User: The target is a Peptidase A2 domain-containing protein from unclassified candidate division Zixibacteria.

Target sequence, possibly one domain of the protein: MPKKLIIPYVSEQSNVFKKIKRPKLKLSIYSKYLKCWISIEDILADTGADISILPKSLGILMVGNYKNGKRYRITGLLPETATNMYLHKLSVRLADRKFKTTFAISNSNDIPPTLGRVGGLDNLDIQYKRGQKIVIHW

Starting minibinder: MTSEEKKAKALKYLKIAIKLVKNKELKKKFKKLYKVLKEMKGEEISAIVFFQLYKAAEDLQEAYDKEQ

Backbone model:
């Protein structure tokens, strides 16, 4: 049967607009550390992100020693603001579809869980409907 | 509720779960989750991260219940 998933945007606070809706998904990740599937309820679907990202504590929950992944250095506006991230390939599940994708695990909890393009959103046919919902076909 | 209060409540829940759970593998998983939460500093706890850790505890319990 053809598969279709309709996900309303999530309302969040905004300084400029008081309230804004954002495209967030429920994504399950197989934790190598806990040896079970763990759900991320509100992962941001970000077409502007090349790679998927986990904040530090969620990264640890998924892999334990996250610093043993391949180091990826992200440089900010100034070189002294560069931040290391650590790459890990993880099994994920969106509804009933399983695939593997690489997450960059941050040294900080200040970044939200993010589903980026490469190995993530690019595996999906997604419609963004008038700032209210996303529709995913597979 | 402050981030510190949320952390203390979650740690209390996990300590109780660790004490009461008889299955050794589930107990190990709750101990690992406890360690992740305990090592978060108060200023590092965001609402998003805390919520996802709570969901992880629920997912662990659900997976265990399905095996029974």
């Amino acid at each position: 049967m053809p598969k279709k998933l309709i996900i309303p945007y999530v309302s969040e606070q905004s300084n400029v607009f008081k309230k804004i809706k954002r495209p967030k998904l429920k994504l399950s990740i197989y934790s190598k550390y806990l040896k079970c599937w763990i759900s991320i309820e509100d992962i941001l679907a970000d077409t502007g992100a090349d790679i998927s990202i986990l904040p530090k504590s969620l990264g640890i929950l998924m892999v334990g020693n996250y610093k043993n992944g391949k180091r990826y250095r992200i440089t900010g506006l100034l070189p002294e603001t560069a931040t290391n991230m650590y790459l890990h390939k993880l099994s994920v599940r969106l509804a009933d579809r399983k695939f593997k994708t690489t997450f960059a695990i941050s040294n900080s909890n200040d970044i939200p869980p993010t589903l980026g393009r490469v190995g993530g959103l690019d595996n999906l046919d997604i419609q963004y409907k008038r700032g209210q919902k996303i529709v995913i076909h597979w | 509720m402050t981030s510190e209060e949320k952390k203390a409540k979650a740690l209390k829940y996990l300590k109780i779960a660790i004490k009461l759970v008889k299955n050794k593998e589930l107990k190990k998983k709750f101990k690992k989750l406890y360690k992740v939460l305990k090592e978060m500093k108060g200023e590092e706890i965001s609402a998003i991260v805390f919520f996802q850790l709570y969901k992880a505890a629920e997912d662990l319990q659900e997976a265990y219940d399905k095996e029974q």

All structures and outcomes here are computed, with each effect judged by a prediction model's score for the interface and nothing measured in a lab.

What does F51->R/A56->I do to the binder?

Advisor: This mutant comes out far behind the start in the prediction. In the starting binder's third helix, F51 lies against target E41 and A56 against target I38. The mutant cannot be placed reliably, so its contacts are unknown. Isoleucine may crowd a spot that suits alanine, but the two substitutions cannot be judged separately. The start remains the running best.

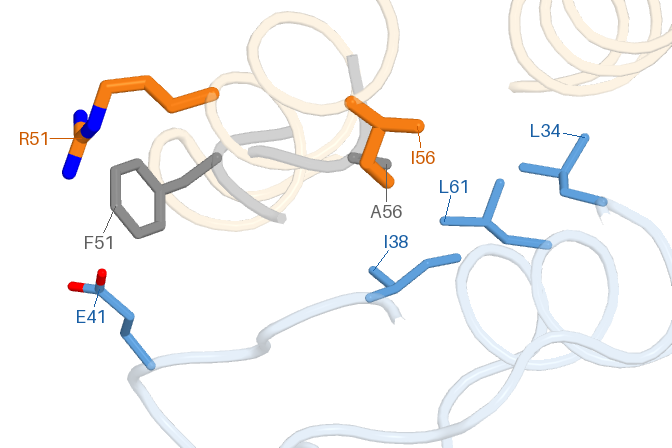
Binder substitutions A56->I/F51->R with target L34, I38, E41 and L61, showing old side chains in gray, new ones in orange and target residues in blue. In every panel, a dashed line is a polar contact in that particular model; only those that persist from model to model count as bonds in the text.

User: What about K7->F/V36->I/F51->K/Q52->N?

Advisor: It is far superior by the score and becomes the running best. In the binder's second helix, V36 touches only target S57, whereas I36 also reaches Y33, I60 and L61. Binder K51 replaces phenylalanine's packing with salt bridges to target E41 and D42. Binder N52, like the glutamine, rests on target I40 and L58 and hydrogen-bonds to the E41 backbone. Position 7, in the first helix, has no lasting contact either way.

Elsewhere, binder E43 takes over from E44 in bonding to target N109, and binder K29 loses its bonds to the target backbone. Fuller hydrophobic packing and complementary charge probably drive the gain, though no single substitution can be credited.

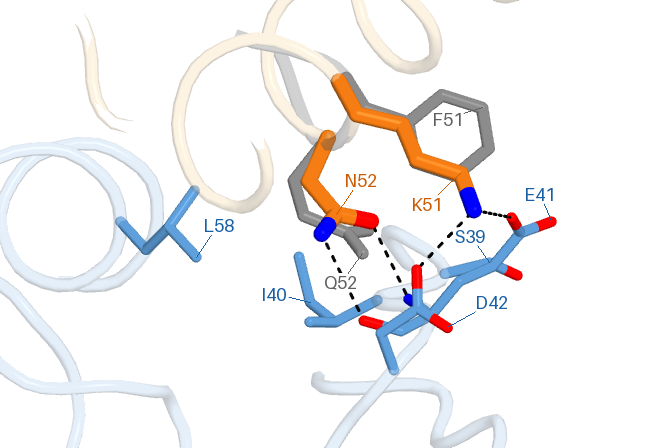
Binder substitutions Q52->N/F51->K beside target S39, I40, E41, D42 and L58.

User: How does N52->Y fare?

Advisor: It falls far behind the running best in the prediction and is dropped. Binder N52 fits against target I40 and L58 while bonding to the E41 backbone, but tyrosine leaves the model unsure where the binder sits. The ring is probably too large to preserve that close polar fit.

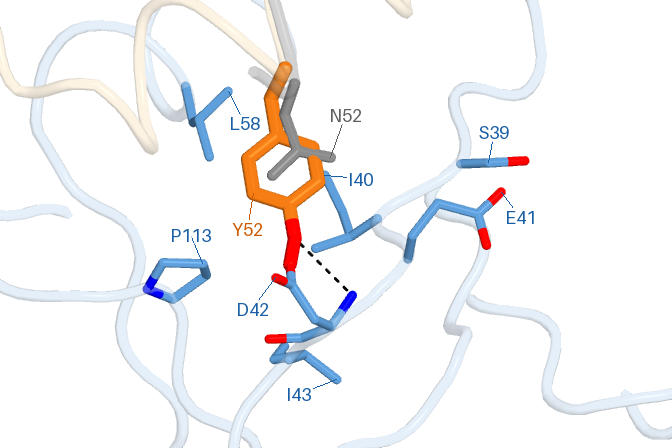
Binder substitution N52->Y among target residues including I40, E41, I43 and L58.

User: And K32->E?

Advisor: By the score it is far inferior, so lysine stays. From the second helix, binder K32 lies along target Y33 and L34 and hydrogen-bonds to the Y33 backbone. No dependable complex emerges with glutamate, plausibly because it is shorter, oppositely charged and unable to donate a hydrogen bond to a backbone carbonyl.

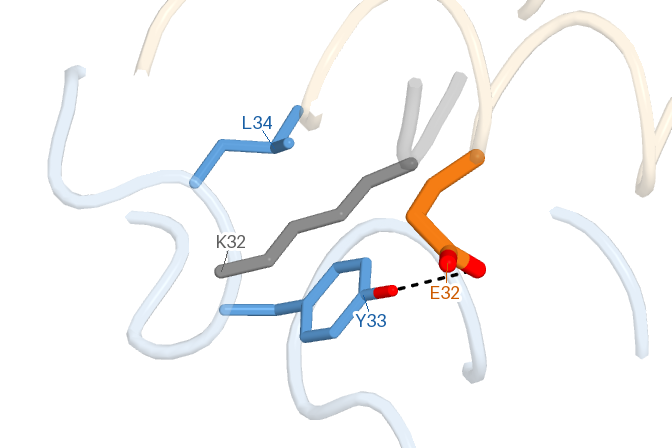
Binder substitution K32->E next to target Y33 and L34.

User: What happens with I48->V?

Advisor: The mutant comes out ahead in the prediction and is the new running best. At this third-helix position, both isoleucine and valine rest on target P113. The other difference is that binder K55 now sits near target K26, a pairing of like charges that would not ordinarily help. The contacts do not explain the gain.

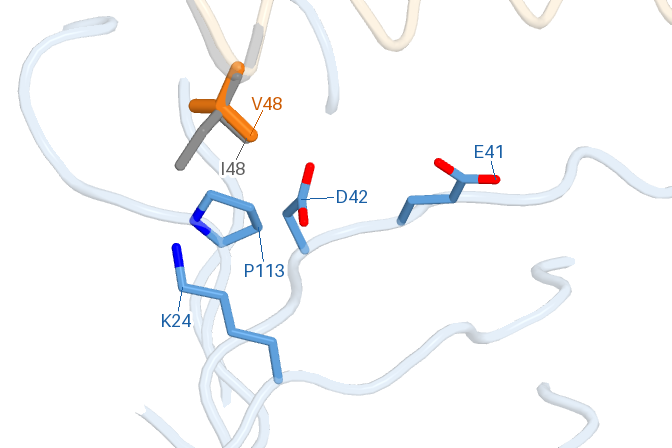
Binder substitution I48->V with target K24, E41, D42 and P113.

User: What about V49->I, next door?

Advisor: That one is inferior by the score, and valine is retained. Binder V49 touches target P55, L58 and N109, while isoleucine keeps P55 and N109 but loses L58. New contacts appear elsewhere, including binder A56 against target L61, yet they do not compensate. The extra carbon may shift how the helix sits.

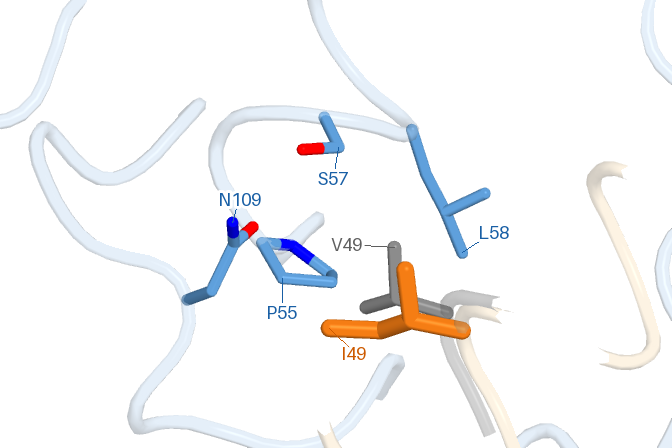
Binder substitution V49->I near target P55, S57, L58 and N109.

User: How does E43->Q/S46->N compare?

Advisor: It comes out about level in the prediction, leaving the running best unchanged. Both positions are in the binder loop before the third helix. E43 only grazes target K56 and N109, and glutamine makes no persistent contact. Binder S46 just brushes target N109, whereas asparagine hydrogen-bonds to its backbone. The added bond brings no net benefit in this pairing.

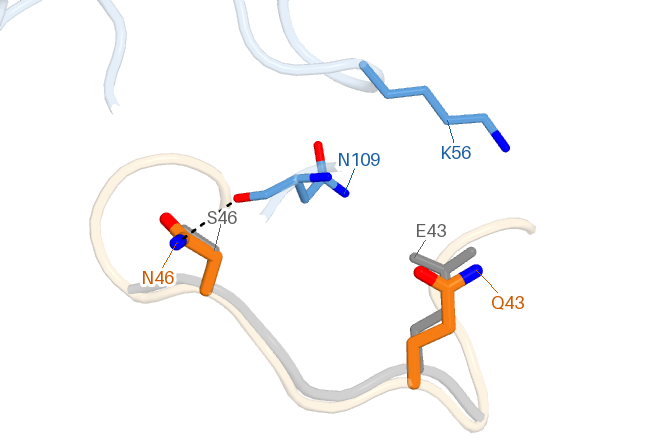
Binder substitutions S46->N/E43->Q with target K56 and N109.

User: What is the effect of K29->I/D59->H?

Advisor: The prediction puts it far behind, and neither substitution is kept. Binder K29, in the second helix, lies against target L34 and C36, but isoleucine reaches only L34. In the third helix, binder D59 has a marginal contact with target S39, and histidine has no stable partner. Losing lysine's reach may matter, although the pair leaves the cause unresolved.

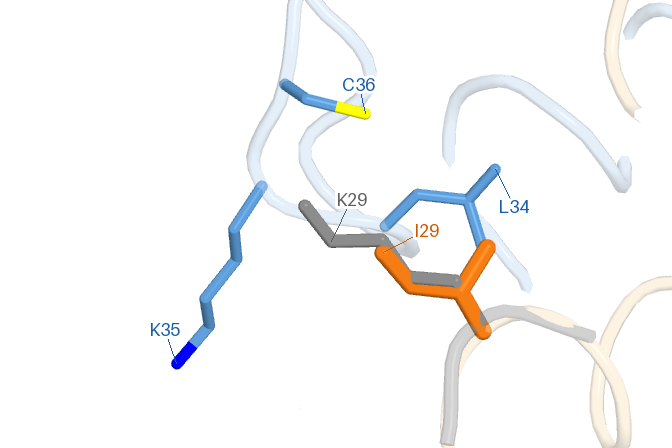
Binder substitution K29->I beside target L34, K35 and C36.

User: And D59->K/Y64->W?

Advisor: This mutant is superior by the score and takes over as the running best. Where aspartate hardly meets target S39, binder K59 lies across target C36 and I38 and hydrogen-bonds to the W37 backbone. Binder A56 also picks up target L61, and binder K55 is no longer close to target K26.

Lysine suits a strand like this because its long carbon chain can pack while its amine bonds to a carbonyl. Binder position 64 has no sustained contact before or after, so K59 is the likelier contributor, though it is not tested alone.

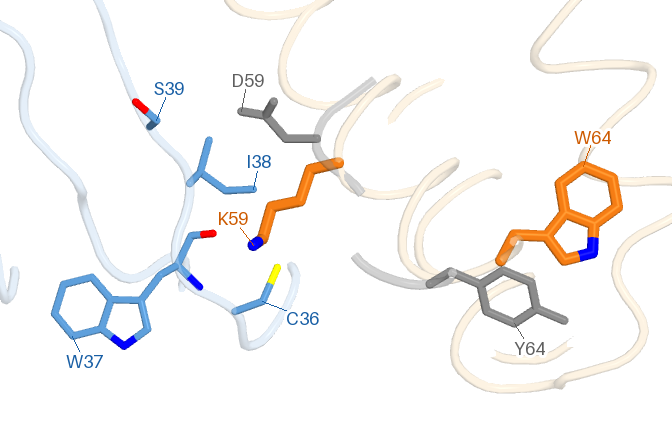
Binder substitutions D59->K/Y64->W with target C36, W37, I38 and S39.

User: What does I36->A/N52->W/L53->M/A56->Q give?

Advisor: It ends up far behind in the prediction and is discarded. In the running best, these positions cover a largely hydrophobic surface: binder I36 meets target Y33, S57, I60 and L61, while binder N52, L53 and A56 together meet target I38, I40, L58 and L61. The mutant has no trustworthy placement. Removing bulk at 36 while adding it at 52 and 56 could spoil the fit.

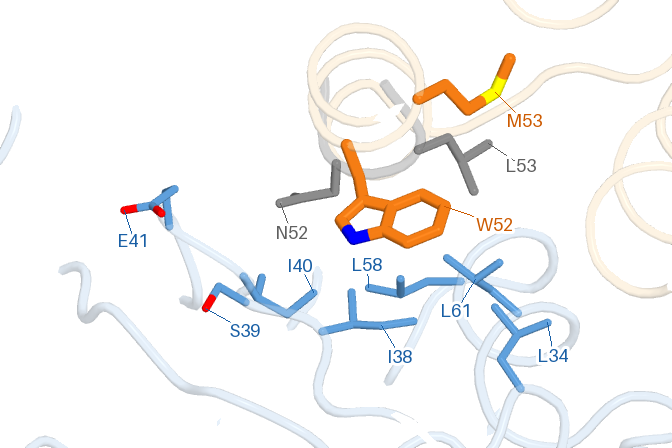
Binder substitutions N52->W/L53->M among target residues including I38, I40, L58 and L61.

User: How about K29->D/K32->R/E43->R/V49->L?

Advisor: It is far inferior by the score, so the running best stands. Before the change, binder K29 and K32 bond to the target backbone at L34 and Y33, binder E43 bonds to target N109, and binder V49 sits against target P55, L58 and N109. Afterward, the model finds no convincing arrangement. Several anchors change together, so none can be singled out.

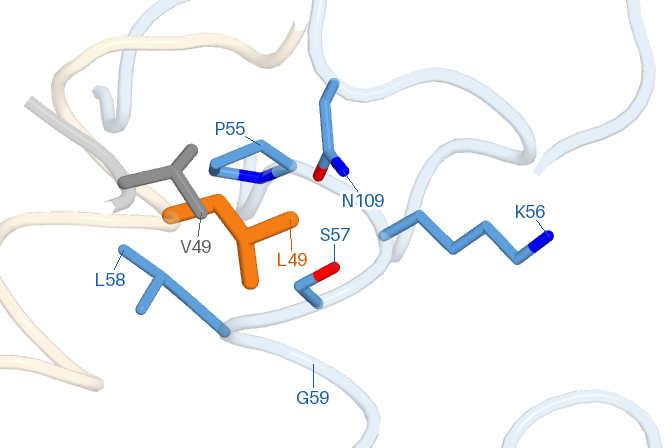
Binder substitution V49->L, overlaid on the earlier design's pose, with target residues including P55, L58 and N109.

User: What does K22->E do?

Advisor: The score is essentially unchanged, and the substitution is not carried forward. Binder position 22 is in a loop where neither side chain steadily engages the target, which probably explains why reversing its charge matters so little.

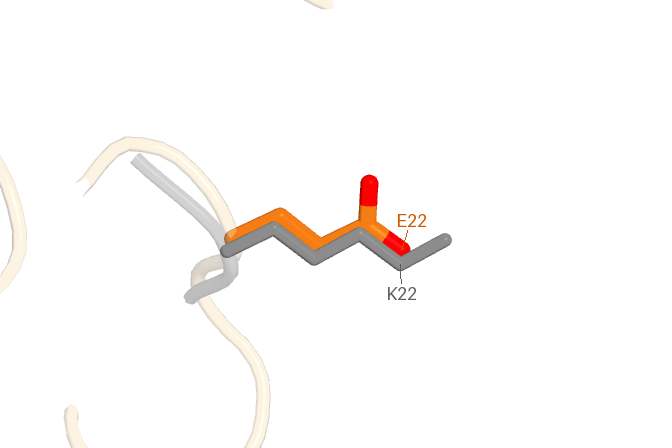
Binder substitution K22->E, with no target residue near enough to draw.

User: And M40->Q/V49->I?

Advisor: This pair comes out far behind in the prediction and is set aside. Binder M40, in the second helix, rests on target S57, while glutamine hydrogen-bonds to S57 and N109. Binder I49 again lacks valine's contact with target L58. Binder I36, E43 and L53 also lose their links to target S57, N109 and L61, respectively. The new bonds seem to come at the expense of the surrounding fit.

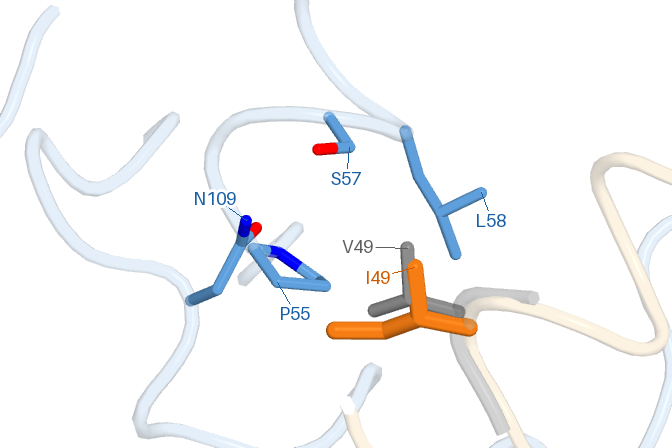
Binder substitution V49->I with target P55, S57, L58 and N109.

User: Where does M40->Y/V48->M/N52->H/K59->M land?

Advisor: It is far inferior to the running best by the score, and nothing is kept. The original binder residues all touch the target: M40 at S57, V48 at P113, N52 around I40 and E41, and K59 along C36 to I38. The mutant's position is too uncertain to read contacts from. Added bulk could interfere, and methionine cannot reproduce lysine's bond to the backbone, but the individual effects are unknown.

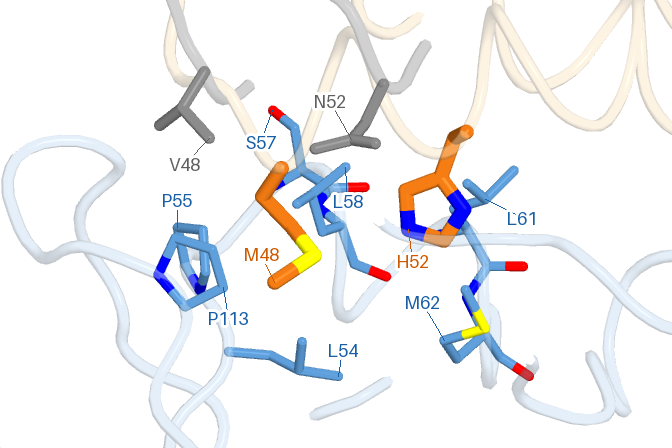
Binder substitutions N52->H/V48->M, overlaid on the earlier design's pose, with target residues including P55, L58, L61 and P113.

User: What about M40->Q by itself?

Advisor: It comes out behind in the prediction, so methionine stays. Glutamine again trades packing against target S57 for hydrogen bonds to S57 and N109. Binder V48 gains target D42, but binder E43 loses its bond to target N109, L53 loses target L61, and K59 loses its bond to target W37. Glutamine may be competing with binder E43 for the same partner. The setback is smaller than with M40->Q/V49->I, consistent with isoleucine adding a cost of its own.

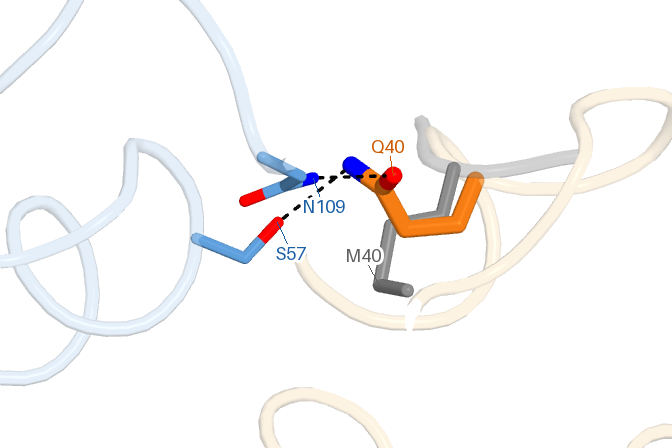
Binder substitution M40->Q beside target S57 and N109.

User: How does K29->V/E43->Q/V48->I/L53->F do?

Advisor: By the score it is far inferior, and the running best holds. There, binder K29 bonds to the target L34 backbone, E43 bonds to target N109, V48 touches target P113, and L53 sits on target L58 and L61. The model cannot settle on a complex for the mutant. Valine cannot supply lysine's bond, phenylalanine may crowd the leucine site, and V48->I reverses an earlier gain, so any of these could contribute.

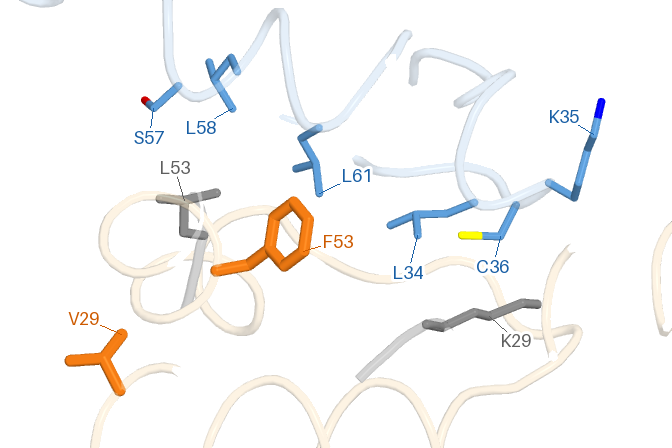
Binder substitutions L53->F/K29->V with target residues including L34, C36, L58 and L61.

User: What does N52->Y do on the current running best?

Advisor: It again lands far behind in the prediction and is rejected. Asparagine's packing against target I40 and L58 and its bond to the E41 backbone give way to an unresolved binding mode. The same result on two backgrounds strengthens the inference that tyrosine does not fit here.

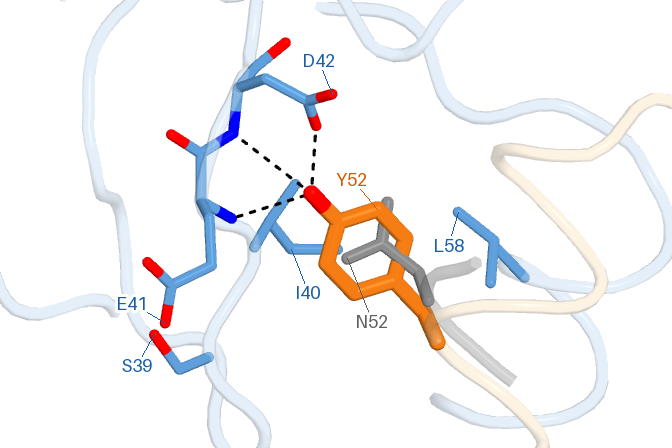
Binder substitution N52->Y with target S39, I40, E41, D42 and L58.

User: And K12->D?

Advisor: It is roughly tied with the running best by the score and is not adopted. Binder position 12 is in the first helix, and neither lysine nor aspartate keeps any contact with the target, which fits the lack of effect.

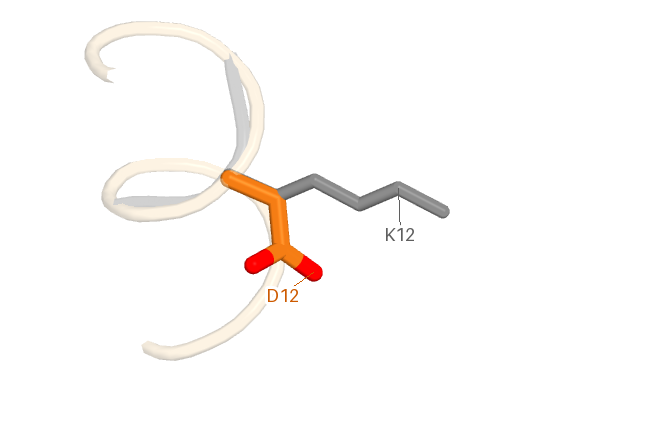
Binder substitution K12->D, with no target residue close enough to show.

User: Which design is best overall, and what does this target want from a binder?

Advisor: The best design carries K7->F/V36->I/I48->V/F51->K/Q52->N/D59->K/Y64->W. It comes out far ahead of the start in the prediction, with a confidently modelled interface.

Its sequence is: MTSEEKFAKALKYLKIAIKLVKNKELKKKFKKLYKILKEMKGEEISAVVFKNLYKAAEKLQEAWDKEQ

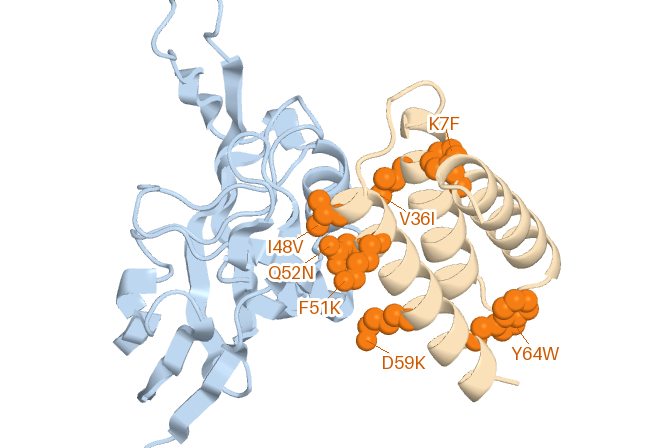
The whole final complex, with the target in pale blue, the binder in pale orange and side chains that differ from the start as orange spheres.

The predictions favor an interface carried by the binder's second and third helices, with closely sized nonpolar side chains at its center. Binder I36, M40, L53 and A56 together cover the target's helical S57, L58, I60 and L61, along with Y33 and I38. Valine is preferred over isoleucine at binder position 48, against target P113, and at 49, against target P55, L58 and N109.

Around that center, they favor side chains that donate hydrogen bonds to the target backbone: long lysines at binder positions 29, 32 and 59 for target L34, Y33 and W37, and a compact asparagine at 52 for target E41. Binder K51 and K55 supply positive charge for the target's acidic E41 and D42 patch, while binder E43 bonds to target N109. Several of these preferences rest on grouped substitutions or on contacts alone, so they are less certain.

The predictions argue against an aromatic ring at binder position 52, glutamate at 32, glutamine at 40 and extra bulk at 49. Charge reversals away from the interface, at 12 and 22, make little difference, and an added hydrogen bond is not favored when neighboring contacts are lost along with it.